Nanobody mutations at the interface with SufD

The target is the FeS assembly protein SufD from Katanobacteria, possibly a single domain of it.

Target sequence: MKKELITFGATDVVTVSPVENTLFIIDYQAWHAKKQLEVLLAQEGVSCQIICAYKLLPNQILDLVTRVTHIAPNTSCDTKVRGVLYDKAKSTYIGEIVIDSRAQGSSSYLENAALVIGSATHNHTEPILKIEADDVSASHSSFTGRIDAGLLYYLQSRGMAITQAEKLLAKAFLASVGV

Starting nanobody, numbered sequentially along the chain: QVQLQESGGGLVQAGGSLRLSCAASGNIDNIWRMGWYRQAPGKERELVASISSKGYTYYADSVKGRFTISRDNAKNTVYLQMNSLKPEDTAVYYCAARGRPQPPPGGFFGGPIYYWGQGTQVTVSS

Predicted starting complex, target first:
């Protein structure tokens, strides 16, 4: 599977139309502007994956949109977004799945999860599903939560300082996107 | 759990025909699409043909006009009729089934669910 790194740089909108199976890796670069990745699945039988694992240090902001548009039949996309939020971090993520009436037999899945470590954080997620084909499979899930108190207590009872335990669990959470 | 039982593979001369069968059993209520993938030595597994529960079919360009997929809903079985076989069709053919996602309560993951058969060898001699 081809791998493509998406950094955006000074660009706010990146549009791609893969002709072969592709993994898109979104790399957070401490942006201050809204960033949008558009993936157009216009080649029959093409599948892609989108992954984004981000860490918002105190006062950092993420404002991200992904839009996956299934145009051709039998296309697929699996989107995984995971973030860790520290004090006063703000994240906004809009995940859009569009399946055109022509894109029969297509599938699209979007999973977003955020782990809140800090306080005074803001985490907003919005799924958008625009499904015009009837022979498809599409869904989304979104989760926001804090570190499990029992697990955090367990690591501390084994001699780990709370900050070390939080860093370990944050690293494991981000690694679960498979990168 | 879903079990996929494949049959019908074998050795055939170029220009000949084979019919593959795949019967699905077990917890099949969530299966929305079934089909066939193939993998030749040193190549990636590729989708050959698939059929939805509503009868929508897909064929790879390399097999269009030669292969026909069909489904017997009463038997939960899909068939691949392979005509005008070429040496390039030589591969292991895997039956596959896709379920609709069933996100667990409070869980993170709702991605596609794929079930695979063990594969059946198709060899087309020149």
């Amino acid at each position: 599977m081809k791998k493509e790194l998406i950094t955006f740089g000074a660009t706010d909108v990146v549009t791609v139309s893969p002709v072969e199976n592709t993994l898109f890796i979104i790399d957070y670069q401490a942006w201050h502007a809204k960033k949008q990745l558009e993936v157009l699945l216009a080649q029959e039988g093409v599948s892609c994956q989108i992954i984004c694992a981000y860490k918002l240090l105190p006062n950092q902001i993420l404002d991200l949109v992904t839009r996956v548009t299934h145009i051709a039949p039998n296309t697929s996309c699996d989107t995984k977004v995971r973030g860790v939020l520290y004090d006063k971090a703000k994240s906004t993520y809009i995940g859009e799945i569009v399946i055109d009436s022509r894109a029969q037999g297509s599938s699209s899945y979007l999973e977003n999860a955020a782990l809140v470590i800090g306080s005074a954080t803001h985490n907003h997620t919005e799924p958008i599903l625009k499904i015009e084909a009837d022979d498809v499979s599409a869904s989304h899930s979104s989760f926001t939560g804090r570190i499990d108190a029992g697990l955090l207590y367990y690591l501390q009872s084994r001699g780990m300082a709370i900050t070390q335990a939080e860093k370990l669990l944050a690293k494991a959470f981000l690694a679960s996107v498979g990168v | 759990q879903v079990q996929l039982q494949e049959s019908g593979g074998g050795l055939v001369q170029a220009g000949g025909s084979l019919r593959l069968s795949c019967a699905a059993s077990g917890n099949i209520d969530n299966i929305w699409r079934m089909g066939w993938y193939r993998q030749a030595p040193g190549k990636e597994r590729e989708l050959v043909a698939s059929i939805s529960s509503k009868g929508y079919t897909y064929y790879a360009d390399s097999v269009k006009g030669r292969f026909t997929i069909s489904r017997d809903n009463a038997k939960n079985t899909v068939y691949l009729q392979m005509n005008s076989l070429k040496p390039e069709d030589t591969a292991v053919y895997y039956c596959a089934a896709r379920g609709r996602p069933q996100p667990p309560p409070g869980g993170f993951f709702g991605g596609p669910i794929y079930y695979w058969g063990q594969g059946t060898q198709v060899t087309v001699s020149s």

All structures and binding outcomes here are computed predictions, with no affinity measurements behind them.

1. The CDR3 mutations G99V, F108V and G110D together score about level with the starting design, which remains the running best. Binder F108 lies against target E111, A113 and F143, whereas the smaller valine contacts E111 and S141. V99 only grazes the target and D110 makes no lasting contact. New contacts, including a backbone hydrogen bond from binder F109 to target Y109, may offset the lost aromatic packing.

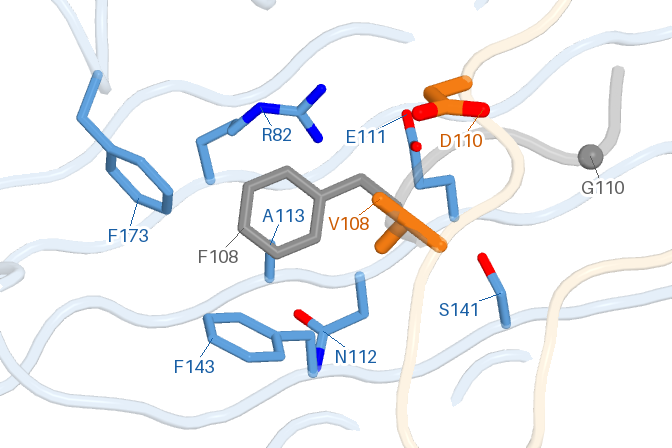
F108V and G110D near target E111, A113, S141 and F143, with old side chains gray, new ones orange and target residues blue. The close-ups each come from a single predicted structure, whose polar contacts are dashed; a bond that most other predictions lack is treated as absent in the text.

2. R33T in CDR1 ranks about the same as the running best and is not kept. The salt bridge to target D135 disappears and the pose shifts. Binder W32 now hydrogen-bonds to D135 and binder L47 meets target E44, which may compensate.

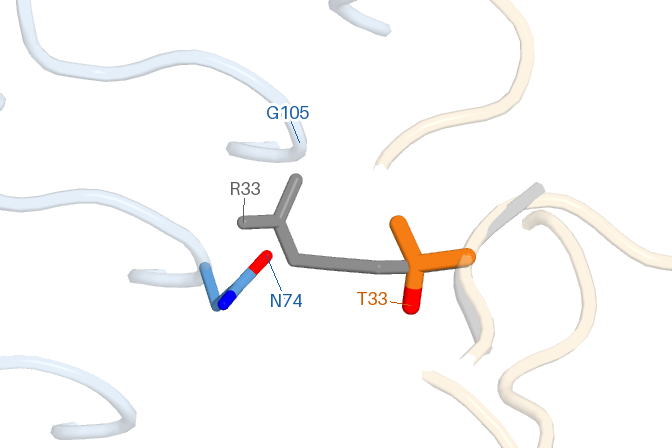
R33T beside target N74 and G105, with the old binder laid onto the new pose.

3. S52F in CDR2 scores far below the running best. The serine hydrogen-bonds to target D135, while the mutant has no reliable pose. Phenylalanine lacks the hydroxyl and is probably too bulky for this polar site.

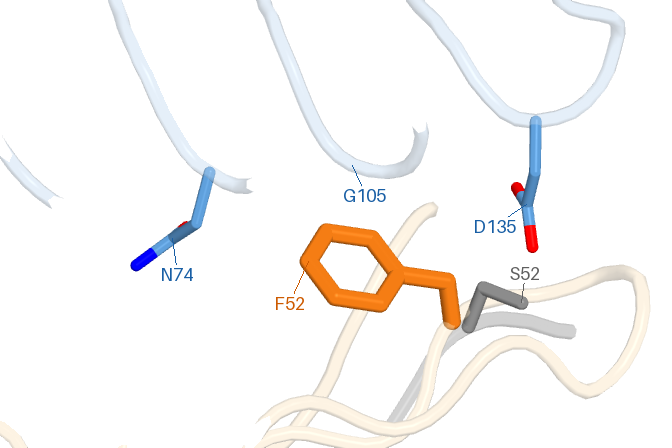
S52F with target N74, G105 and D135.

4. W32F in CDR1 ranks worse than the running best. The tryptophan rests on target G105, D135, V136 and S137. With phenylalanine, the binder cannot be placed with confidence, so the contacts leave the cause open.

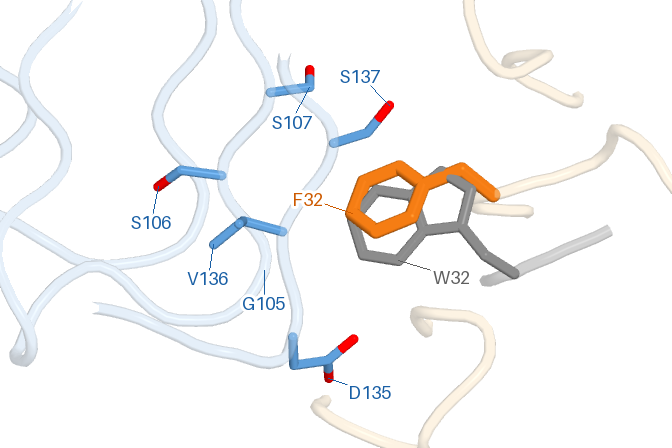
W32F with target G105–S107 and D135–S137.

5. G99Y in CDR3 ranks far worse than the running best. The glycine only brushes target Y109, and the mutant yields no dependable pose. Since valine is tolerated here in mutant 1, the larger ring may crowd the loop.

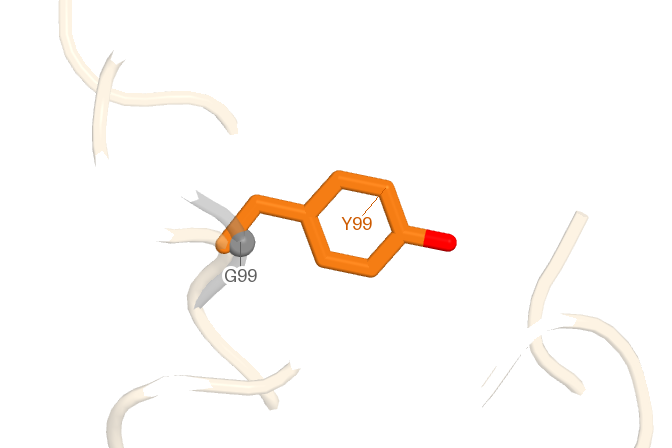
G99Y laid onto the earlier design's pose, with no target residue close enough to draw.

6. W32F, combined with G106L and F109G in CDR3, scores above the running best and replaces it. F32 keeps the tryptophan's contacts and adds target S106 and S107, while L106 lightly touches target F143. Binder position 109 trades packing on target K80 for a backbone hydrogen bond to E111, suggesting that glycine lets the loop approach the target strand. No single mutation can be credited, and W32F alone ranks worse in mutant 4.

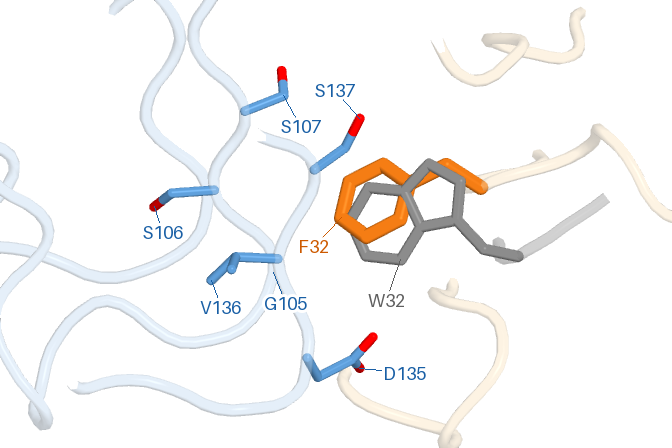
W32F against target G105–S107 and D135–S137.

7. Y56A and Y58D in CDR2, with G107L in CDR3, score far below the running best. Binder Y56 packs against target Q104 and D135, Y58 against E44, G45 and N74, and G107 skims S141–F143. The mutant's pose is uncertain. Two lost rings, a negative charge near target E44 and added bulk in the loop could each contribute.

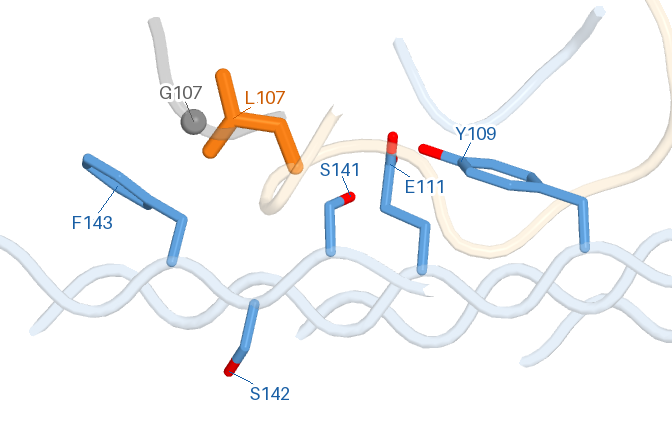
G107L near target Y109, E111 and S141–F143, laid onto the earlier design's pose.

8. R33T, now on the mutant 6 background, ranks better and becomes the running best. Here the arginine hydrogen-bonds to target N74 and the G105 backbone instead of pairing with D135. Threonine hardly contacts the target, but binder S53 and the K54 backbone gain hydrogen bonds to D135, while K54 loses its bond to the target D134 backbone. The shorter side chain may let CDR2 settle around D135, this time with no salt bridge to sacrifice at position 33.

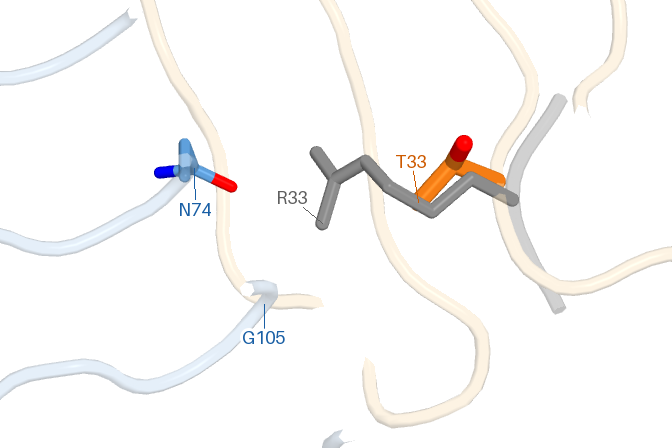
R33T next to target N74 and G105.

9. S52T ranks far worse than the running best. Threonine retains the hydrogen bond to target D135 and adds packing, but binder S53 and K54 lose their bonds to that residue. K54 also exchanges a salt bridge with target D134 for a bond to its backbone. The extra methyl group seems to disturb neighboring contacts, though which loss matters is unclear.

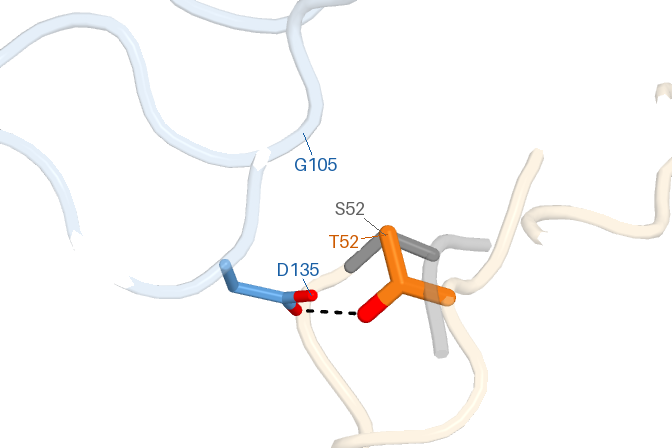
S52T with target G105 and D135.

10. R100L in CDR3 scores far below the running best. The arginine makes only glancing contact with target V136 and S137, yet leucine leaves no convincing pose. Such light contacts do not explain the drop; the arginine's charge or its effect on loop shape may matter.

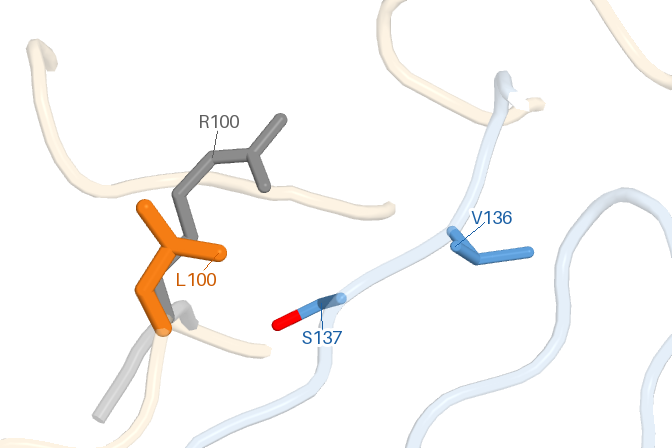
R100L beside target V136 and S137.

11. P112I in CDR3 scores above the running best and is carried forward. Proline packs against target D78 and Y109. Isoleucine covers target S107, S108 and Y109 and forms a backbone hydrogen bond to D78, plausibly through the amide hydrogen that proline lacks. Binder R98 gains hydrogen bonds to target N74 and the G105 backbone. Meanwhile, binder F32 loses target S106 and S107, and binder K54 trades its D134 salt bridge for a bond to that residue's backbone.

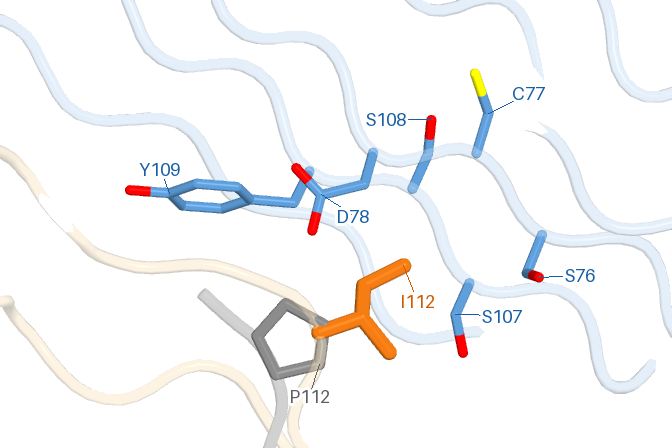
P112I between target S76–D78 and S107–Y109.

12. P104G in CDR3 ranks level with the running best and is not adopted. The proline's packing on target S141 gives way to a faint contact with Y109. Binder P101 and L106 gain packing on target S137 and F143, respectively, perhaps balancing the loss.

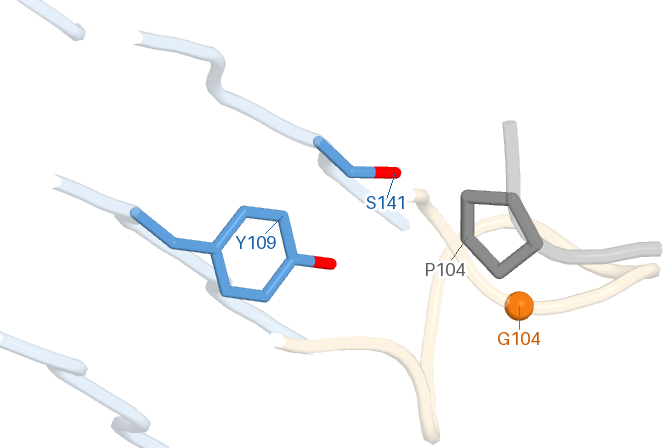
P104G near target Y109 and S141.

13. S52T, on the mutant 11 background, scores about the same as the running best, which stays. As in mutant 9, threonine holds target D135 while binder S53 and K54 lose their hydrogen bonds to it, so those losses alone cannot explain the earlier drop. One possible difference is that binder K54 now has no salt bridge to lose.

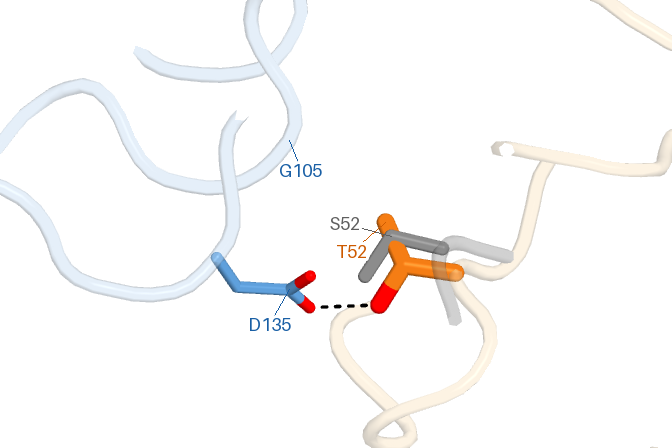
S52T alongside target G105 and D135.

14. G107L alone ranks far worse than the running best. The glycine's backbone hydrogen bond to target S141 is lost, and leucine merely grazes target R82. Binder P101, P104 and F108 also lose packing on target S139, S141 and E111, respectively. The loop probably needs glycine's small size or flexibility to lie against this strand, which may also bear on mutant 7.

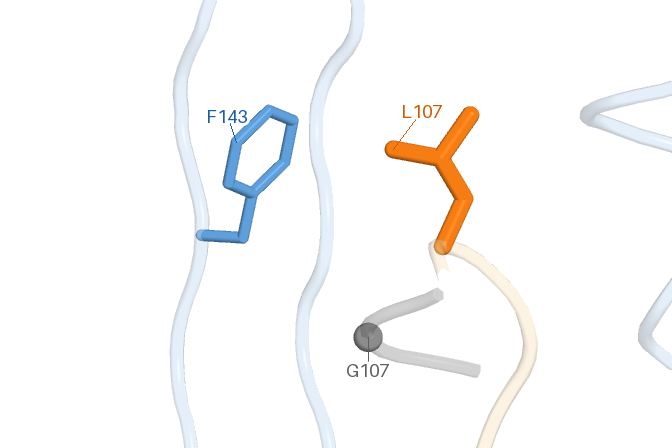
G107L near target F143, with the old binder laid onto the new pose.

15. F32V, Y58R and G107S together score far below the running best. They replace the ring on target G105 and D135–S137, the ring on target E44, G45 and N74, and the glycine bonded to target S141. No trustworthy pose emerges, and the three effects cannot be separated.

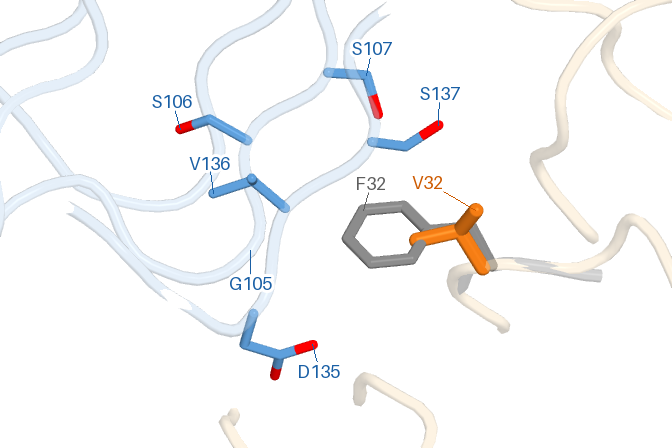
F32V with target G105–S107 and D135–S137, laid onto the earlier design's pose.

16. I28T in CDR1, with S52T and Y56S in CDR2, ranks on a par with the running best and is not retained. Binder position 28 has no stable target contact either way, and T52 behaves as in mutant 13. Position 56 exchanges packing on target P73 and Q104 for a hydrogen bond to D135, so its ring appears dispensable in this combination.

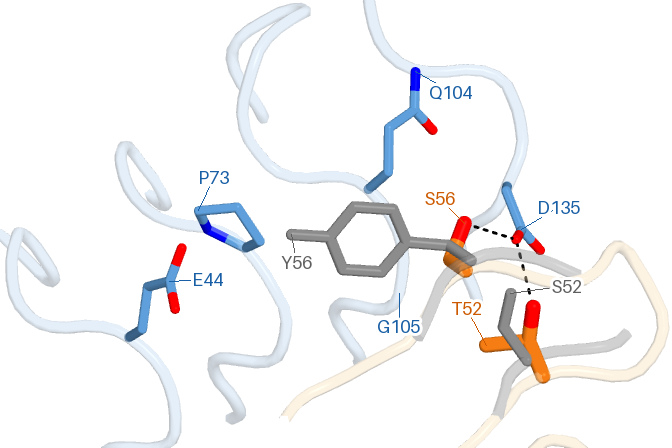
Y56S and S52T with target E44, P73, Q104, G105 and D135.

17. F32W, restoring the original CDR1 residue, scores far below the running best. Tryptophan adds contacts with target S106 and S107 but leaves D135. Binder S53 loses its hydrogen bond to D135, and binder R98 and I112 lose packing on target S107 and S108, respectively. The larger ring may displace these neighbors. Taken with mutant 4, this suggests that the preferred ring depends on the surrounding sequence.

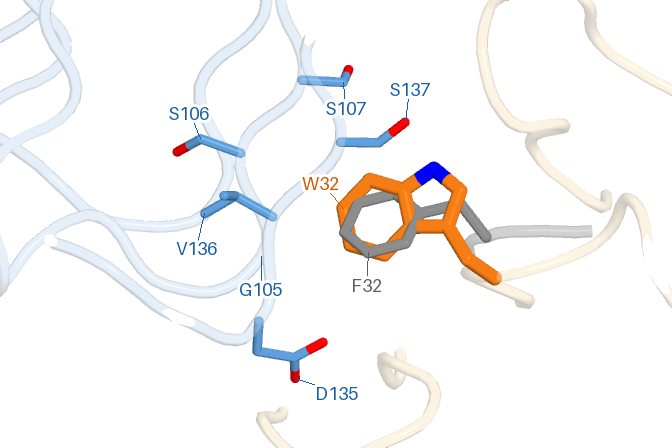
F32W against target G105–S107 and D135–S137.

The best design overall is mutant 11, carrying W32F, R33T, G106L, F109G and P112I. It ranks far better than the starting design, and its interface is predicted with confidence.

Final sequence: QVQLQESGGGLVQAGGSLRLSCAASGNIDNIFTMGWYRQAPGKERELVASISSKGYTYYADSVKGRFTISRDNAKNTVYLQMNSLKPEDTAVYYCAARGRPQPPPLGFGGGIIYYWGQGTQVTVSS

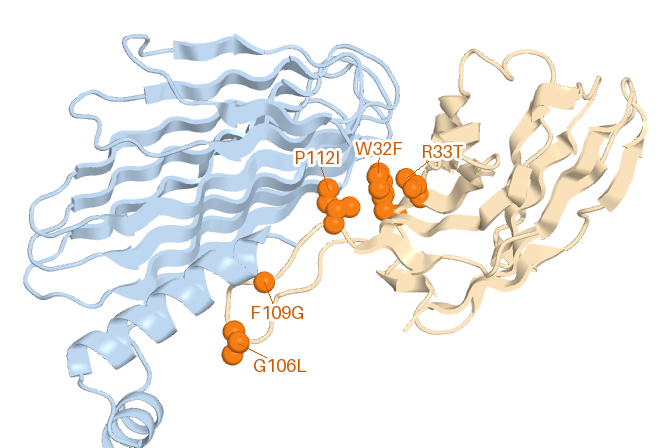
The final complex, with the target pale blue, the binder pale orange and side chains that differ from the start as orange spheres.

Against this target, the predictions favor a CDR3 that lies along the strands and bonds through its backbone: binder G107 to target S141, G109 to E111, G110 to K80 and E111, and I112 to D78. Glycine suits binder positions 107 and 109, and isoleucine is preferred to proline at 112. Binder F108 supplies aromatic packing on target R82, E111, A113, F143 and F173, although valine is tolerated in one early combination. Binder R98 adds hydrogen bonds to target N74, G105 and S107.

Around target D135, the predictions favor small hydroxyl side chains at binder positions 52 and 53, supported by K54. In the final background, they prefer phenylalanine at 32 and a short threonine at 33. Binder Y58 covers target E44, G45 and N74, though it is never changed alone, while Y56 and P104 appear more replaceable.

The predictions disfavor bulky residues at binder positions 52 and 107, tyrosine at 99, leucine in place of R100, and a return to tryptophan at 32. The outcomes of W32F, R33T and S52T vary with background, so each is best judged alongside the mutations already present.